The target is a bacterial TfuA-like core domain-containing protein.

Target sequence: MNAAAARVVFLGPSLDANEAATRLEARYLPPIRRGDLPQVIAEGTRSIGIIDGEFGQSLAVSVMEICAGLRQGIRIWGAASMGALRAAECQSVGMVGVGWIFQQYAGGHLRNDDEVALLFSSHDLRAITIPLVNIRWALQLAIEEGVLSKSSAAALIPLARSVRFKARRHEVLLEAASGSAWYSGMRTLVEFMRQNPLRTDRKRLDALLLLDAVHESAPTDPIHASP

Starting minibinder: MERFTFRRAMVRSQLREAARWVRRYEDNPDDAEFDAELGRFEFDGMLVFLQTLRRNPGLSERNRRLVKRLMRSVREFLRRR

The predicted pose of the binder on its target:
């Protein structure tokens, strides 16, 4: 069918690429970098999903690149990680944002790229640390299920944020809370996340929603809708 | 509501980036980076971004003047290419 298929999805630690391929036939590429968009568009790509991307001023995909792609009629979706942030920034020019993390950025509840930042293995792209957005989502679920009170959950967010993203593992979160009034709440949160690994992985959930959205947009007739 | 408005913090950073690209171009318009695929692509995107910003009723007068200046150079670049 085509290594130059009309669909490209930029993906890293947010979702396993083999699982992604069962949801959507597409060319899966590593986290997006500045310069990737003109390359894949020149190769014939017409639909682009941005999930994971490189952060950093010189490496991050630019708003200008996204604007250029949209001007050429390329359909671009964003979710979960770099894609969610860029979609919140570029929705006014037609980028399609998908999922809870996008909605938090678009609504002004999240501002910084460190909310979605994590450390992952270059070998297999597996996440090593926990992004703050997953903790925020896990706390929301824990409150809804009566596992933590709203006040306890609110106190845990600054503590989780104080652990830098490269070090934010379950055991480090527990250590940071050790000897404080917050230890019992942090232990409850860590246990909740360990017992509910799929339900608390918001980046993975939003990545799947993006794949569904791209799949559902595939034309079966020659009808084209404006963004 | 401002459905067509970029976020304020992003506006500042993207205008700075556009100004840096335009300054590099004006300083050395024959540099190979401006014939490279990324450079041409960035200038296409700058036009879209600046045009969208001009339609924003909340844009400050200072930024409106900057947008107008940058658009002249961006249009010149695109016309030559």
């Amino acid at each position: 069918m085509n290594a130059a298929a009309a669909r490209v999805v930029f993906l890293g630690p947010s979702l396993d690429a083999n699982e992604a391929a069962t949801r959507l036939e597409a060319r899966y590429l590593p986290p997006i970098r500045r310069g990737d968009l003109p390359q894949v568009i020149a190769e014939g790509t017409r639909s682009i999903g941005i999930i994971d991307g490189e952060f950093g001023q010189s490496l991050a995909v630019s708003v200008m690149e996204i604007c250029a792609g949209l001007r050429q009629g390329i359909r671009i979706w964003g979710a979960a990680s770099m894609g969610a942030l860029r979609a919140a920034e570029c929705q006014s020019v037609g980028m399609v944002g998908v999922g809870w993390i996008f909605q938090q950025y678009a609504g002004g509840h999240l501002r910084n790229d460190d909310e979605v930042a994590l450390l992952f293995s270059s070998h297999d792209l597996r996440a090593i640390t926990i992004p703050l957005v997953n903790i925020r989502w896990a706390l929301q679920l824990a409150i809804e299920e009566g596992v933590l009170s709203k006040s306890s959950a609110a106190a845990l967010i600054p503590l989780a944020r104080s652990v830098r993203f490269k070090a934010r593992r379950h055991e480090v979160l527990l250590e940071a809370a050790s000897g404080s009034a917050w230890y019992s709440g942090m232990r409850t949160l860590v246990e909740f996340m360990r017992q509910n690994p799929l339900r608390t992985d918001r980046k993975r959930l939003d990545a799947l929603l993006l794949l569904d959205a791209v799949h559902e947009s595939a034309p079966t007739d020659p009808i084209h809708a404006s963004p | 509501m401002e459905r067509f408005t970029f976020r304020r913090a992003m506006v500042r950073s993207q205008l700075r980036e556009a100004a840096r690209w335009v300054r590099r171009y004006e300083d050395n318009p024959d540099d190979a980076e401006f014939d490279a695929e990324l450079g041409r692509f960035e200038f296409d995107g700058m036009l879209v971004f600046l045009q969208t910003l001009r339609r924003n009723p909340g844009l400050s007068e200072r930024n409106r003047r900057l947008v107008k200046r940058l658009m002249r150079s961006v249009r010149e670049f695109l016309r030559r290419r």

All structures were modelled, and each verdict on whether an edit strengthened, weakened or maintained binding came from computation, not measurement.

The first variant, F41→W + L47→M, was computed to be unfavorable. On the binder's second helix, F41 had packed against target L37, P38, I41, E65 and A68. Tryptophan kept these and reached G69 and Q72, while M47 lost leucine's faint contact with target R71. Broader contact did not improve the pair, and the starting sequence remained the working design.

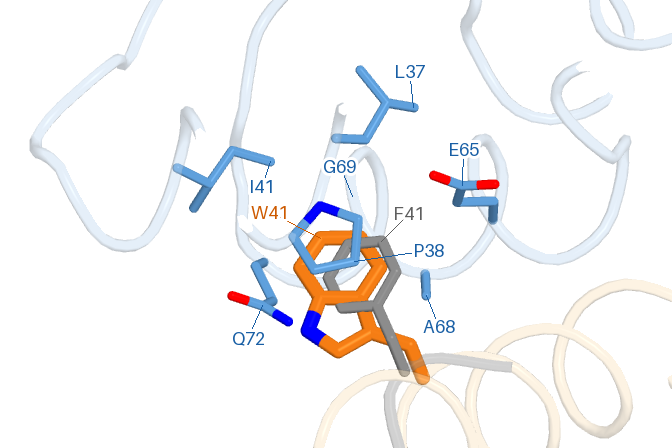
F41→W beside target L37, P38, I41, E65 and A68, with the old side chain gray, the new one orange and target residues blue. In every panel, a dashed line is a polar contact in that particular model; a bond that most other predictions lack is treated as absent in the text.

M46→R + L47→Q was computed to be strongly unfavorable. No reliable bound structure emerged. Binder M46 had rested against target M64, so a charge at this nonpolar contact was a plausible cause, though the neighboring edit could have contributed.

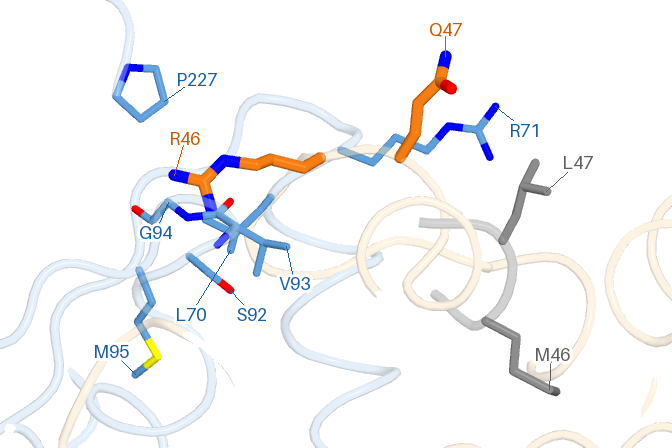
M46→R + L47→Q overlaid on the earlier pose, near target L70, R71, S92 and V93.

For E17→A + F49→Q, the computed effect was very unfavorable, and the binder's placement became uncertain. Alanine could not form the first-helix salt bridge to target R34, and polar glutamine replaced a ring that had packed against target M64. Either loss could have mattered.

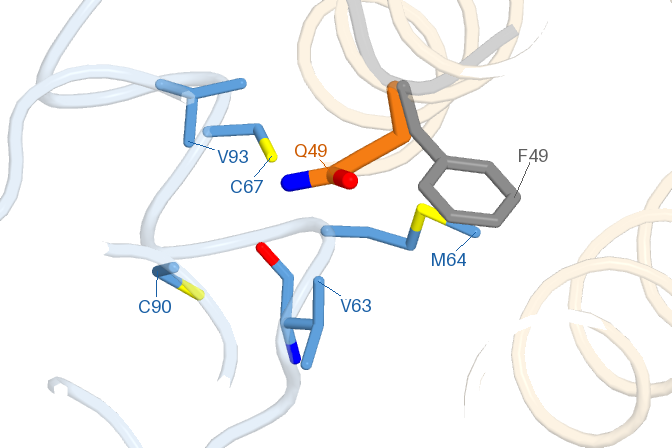
F49→Q overlaid on the earlier pose, near target V63, M64 and C67.

F4→R + F41→V was computed to be unfavorable. In the binder's N-terminal loop, where F4 had no lasting contact, arginine reached target Q91 and hydrogen-bonded to the A106 backbone. Valine, however, retained only target P38 and E65, suggesting that it was too small to cover the patch.

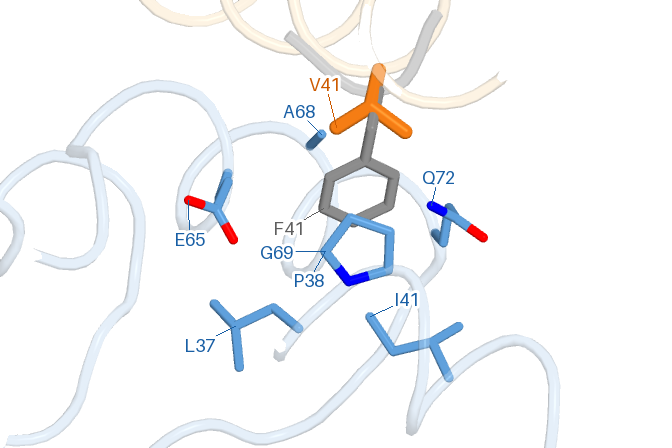
F41→V with target L37, P38, I41, E65 and A68.

The pair M10→F + D44→Y was computed to be favorable and became the working design. F10, on the first helix, met the same target residues as methionine, V63 and E89, perhaps fitting them more snugly. Y44, on the second, exchanged a salt bridge to target R71 for packing against A68, R71 and Q72. A ring can lie along the aliphatic parts of long polar side chains, but neither edit was tested alone.

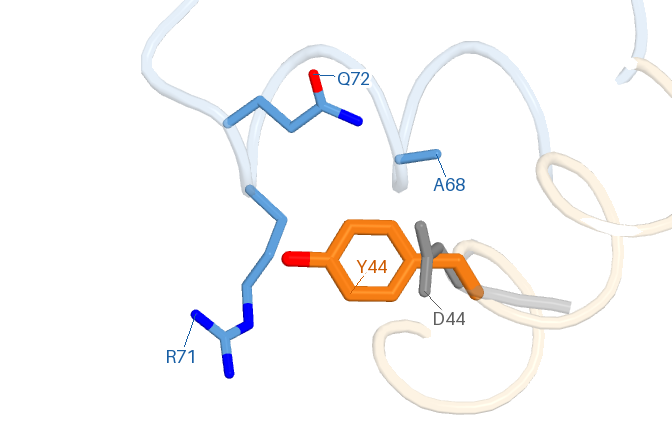
D44→Y with target A68, R71 and Q72.

F6→M + T52→H was also computed to be favorable, and both edits were kept. Late in the second helix, histidine preserved threonine's contact with target V93 and added packing and a hydrogen bond to S92, which may explain the gain. In the loop, F6 had packed against target S92, whereas methionine only grazed E89, S92 and V93. Binder F49 also gained contact with target C67.

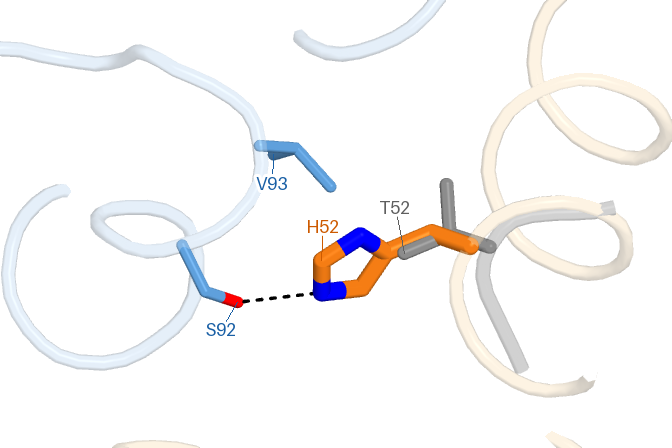
T52→H with target S92 and V93.

Q14→M + F41→D was computed to be highly unfavorable, yielding no trustworthy model of the complex. Binder Q14 had touched target V63, a reasonable neighbor for methionine. Aspartate was the likelier problem, since it put a short, negative side chain on a largely nonpolar patch beside target E65.

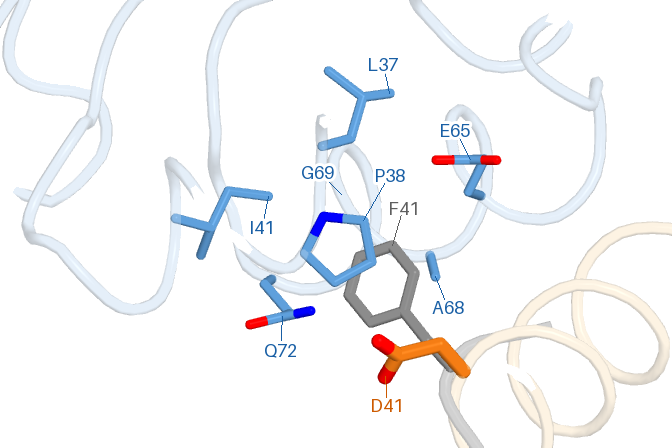
F41→D with target P38, I41, E65 and A68.

Computation found F4→P + W21→D favorable, and this variant became the working design. Proline packed against target Q91, which phenylalanine had not held, and may have stiffened the loop. Binder position 21 had no steady target contact before or after, so contacts did not explain any part it played. Binder E42 gained packing against target E65.

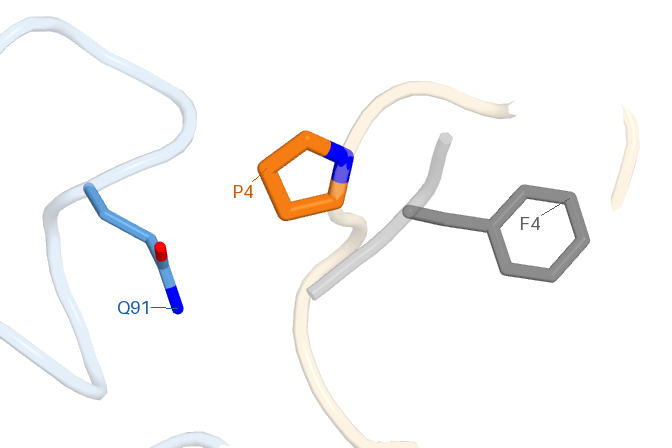
F4→P with target Q91.

L38→Y + M46→I was computed to be strongly unfavorable. Both second-helix positions kept their target partners: R34, G35 and E65 for position 38, and M64 for position 46. Binder E42 lost its packing against target E65, but the contacts hardly accounted for so large a setback.

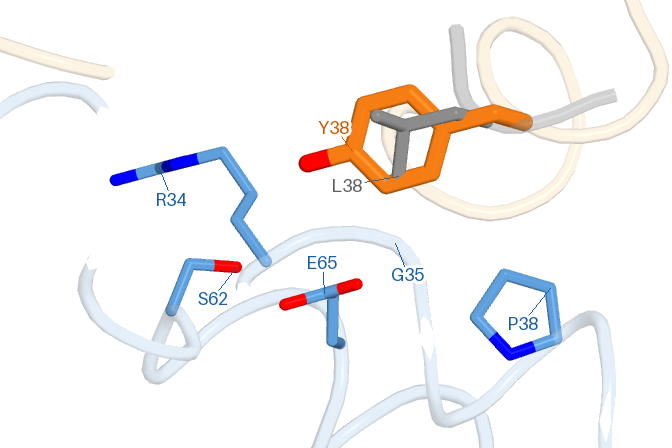
L38→Y with target R34, G35, P38, S62 and E65.

L38→Y + V67→I was computed to be unfavorable, though less so. Tyrosine again kept leucine's partners, and binder E42 again lost its packing against target E65. Position 67, on the binder's third helix, stayed clear of the target. Together, these variants suggested that tyrosine fitted less well than leucine and that the branched I46 had added a cost of its own.

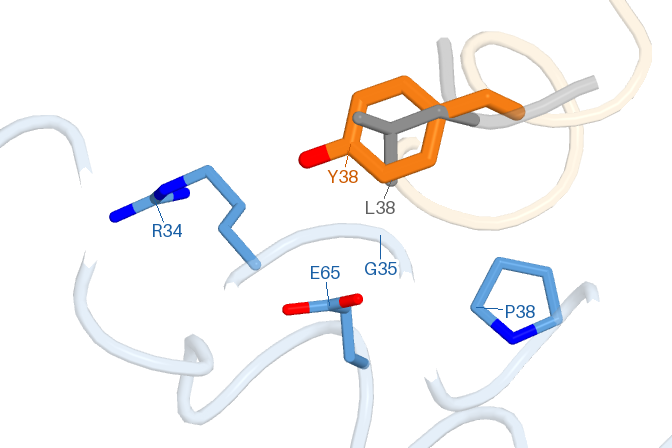
L38→Y with target R34, G35, P38 and E65.

With F10→Y + M46→F, the computed result was very unfavorable, and no binding arrangement could be assigned reliably. The edits added a hydroxyl to the ring facing target V63 and E89 and replaced the flexible methionine against target M64 with a rigid ring. Either might have spoiled a close fit.

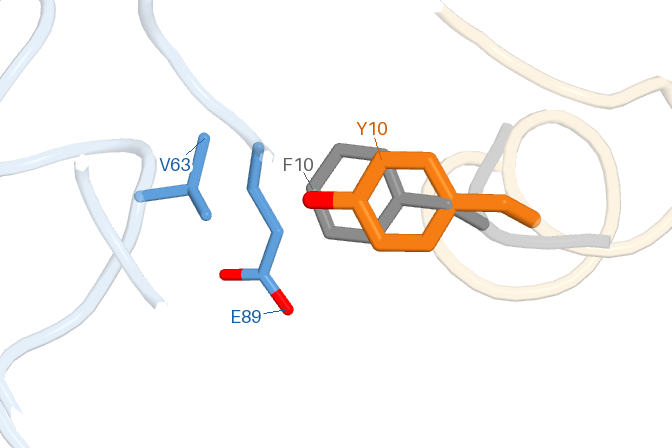
F10→Y overlaid on the earlier pose, near target V63 and E89.

M6→F + Y44→E was computed to be unfavorable. The restored phenylalanine packed against target S92 and V93. Glutamate gave up tyrosine's packing against target A68 and R71, only brushed Q72, and formed no salt bridge. Hydrogen bonds from binder Q51 to target R71 and binder H52 to target S92 also disappeared, as did binder P4's contact with Q91. These losses may have outweighed the firmer contact at position 6.

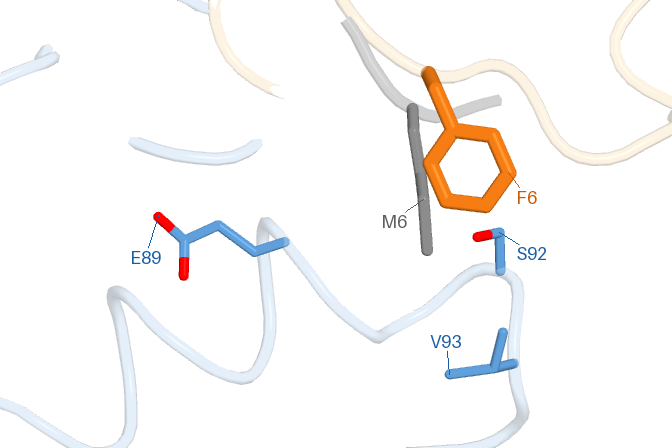
M6→F with target E89, S92 and V93.

The computed effect of E37→W + F41→R was highly unfavorable, leaving the docking unresolved. Both binder positions had touched target P38. Tryptophan may have crowded that spot, and arginine, despite the nearby target E65, probably made a poor substitute for a ring on a mostly hydrophobic surface.

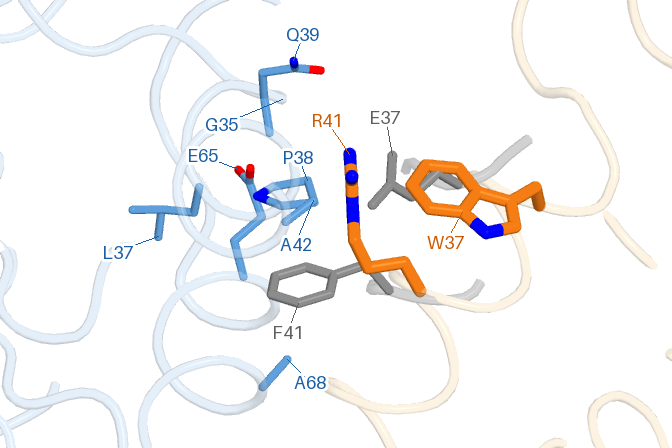
E37→W + F41→R overlaid on the earlier pose, near target L37, P38, E65 and A68.

P4→T + Q14→I was computed to be unfavorable. Threonine lost proline's contact with target Q91, while isoleucine simply kept glutamine's contact with target V63. Binder Q51 also lost its hydrogen bond to target R71. The result was consistent with proline helping to position the loop.

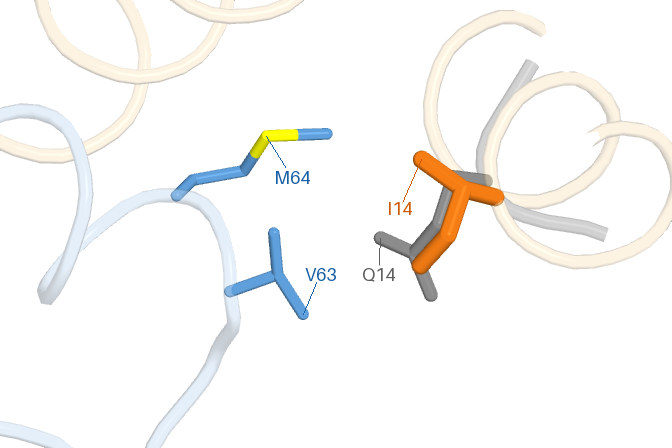
Q14→I with target V63 and M64.

M6→Q + E42→K was computed to be strongly unfavorable. On the second helix, E42 had formed a salt bridge with target R34, hydrogen-bonded to S62 and packed against M64 and E65. Lysine lost all of this and brought a positive charge near R34, probably a greater cost than glutamate's proximity to the acidic E65. Binder Q6 shifted to target R111, and binder P4 and Q51 lost their contacts.

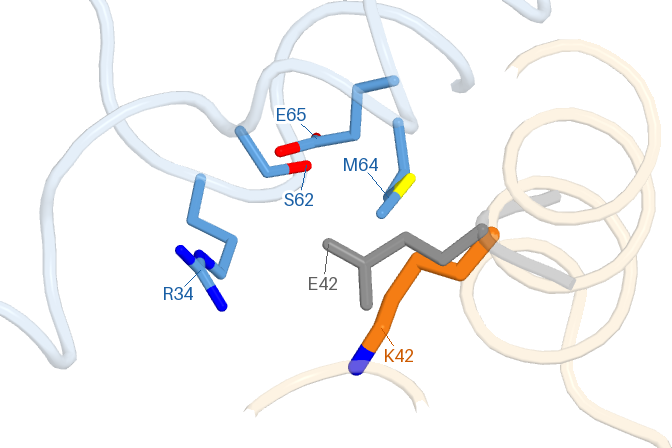
E42→K with target R34, S62, M64 and E65.

For M6→R + H52→M, the computed outcome was very unfavorable. Arginine left methionine's light contacts and hydrogen-bonded to the target G108 backbone, but sat near the like-charged R111. M52 kept target V93 while losing both packing and hydrogen bonding to S92, and binder P4 left target Q91. Repulsion and the lost contacts could each have contributed.

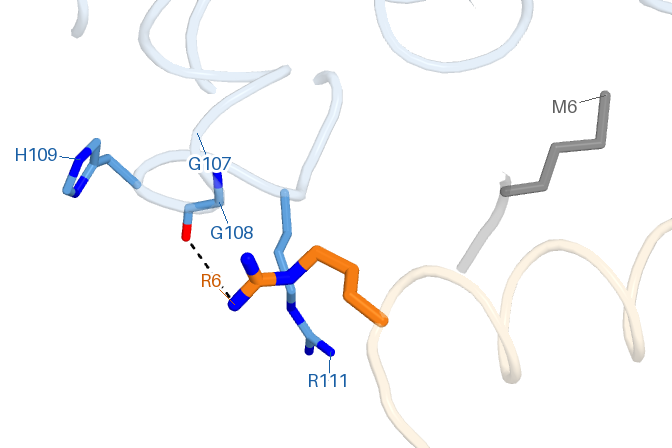
M6→R with the old binder overlaid on the new pose, near target G108, H109 and R111.

M46→D + H52→F was computed to be highly unfavorable, and the complex could not be modelled with confidence. Aspartate put a charge where methionine had met target M64, and phenylalanine could not make histidine's hydrogen bond to target S92.

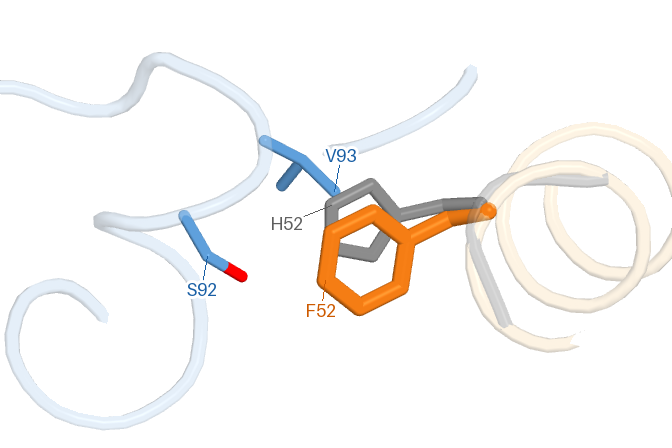
H52→F overlaid on the earlier pose, near target S92 and V93.

The best design carried F4→P + F6→M + M10→F + W21→D + D44→Y + T52→H. It was computed to be far more favorable than the start, with a confidently predicted interface.

Final sequence: MERPTMRRAFVRSQLREAARDVRRYEDNPDDAEFDAELGRFEFYGMLVFLQHLRRNPGLSERNRRLVKRLMRSVREFLRRR

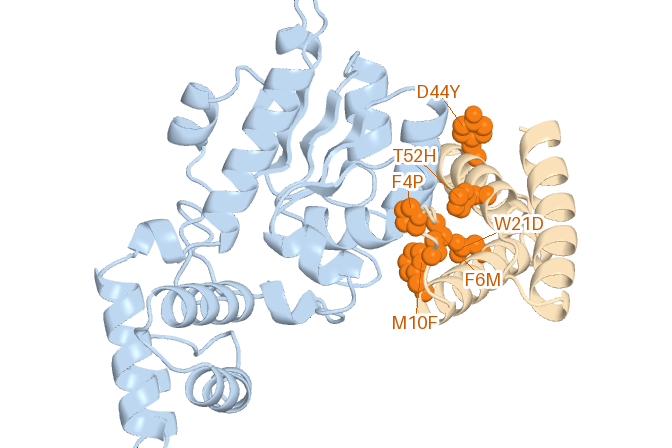
The final complex, with the target pale blue, the binder pale orange and side chains that differ from the start as orange spheres.

The predictions favored an interface carried by the binder's second helix, with hydrophobic side chains of suitable shape: L38 against target R34, G35 and E65, F41 over P38, I41 and A68, M46 and F49 against M64, and V48 against C67 and R71. Among its more polar residues, they favored an acid at 42 for target R34 and S62, tyrosine at 44 along A68 and R71, Q51 hydrogen-bonded to R71, and histidine at 52 to meet both S92 and V93. Outside that helix, F10 covered target V63 and E89, and P4 touched Q91.

Because edits came in pairs, individual preferences remained inferences. The predictions argued against charge at binder positions 41 and 46, a positive residue at 42, tyrosine at 38, and long polar residues at 6. Every variant that replaced F41 or M46 fared worse, even when the replacement was hydrophobic and kept the original contacts.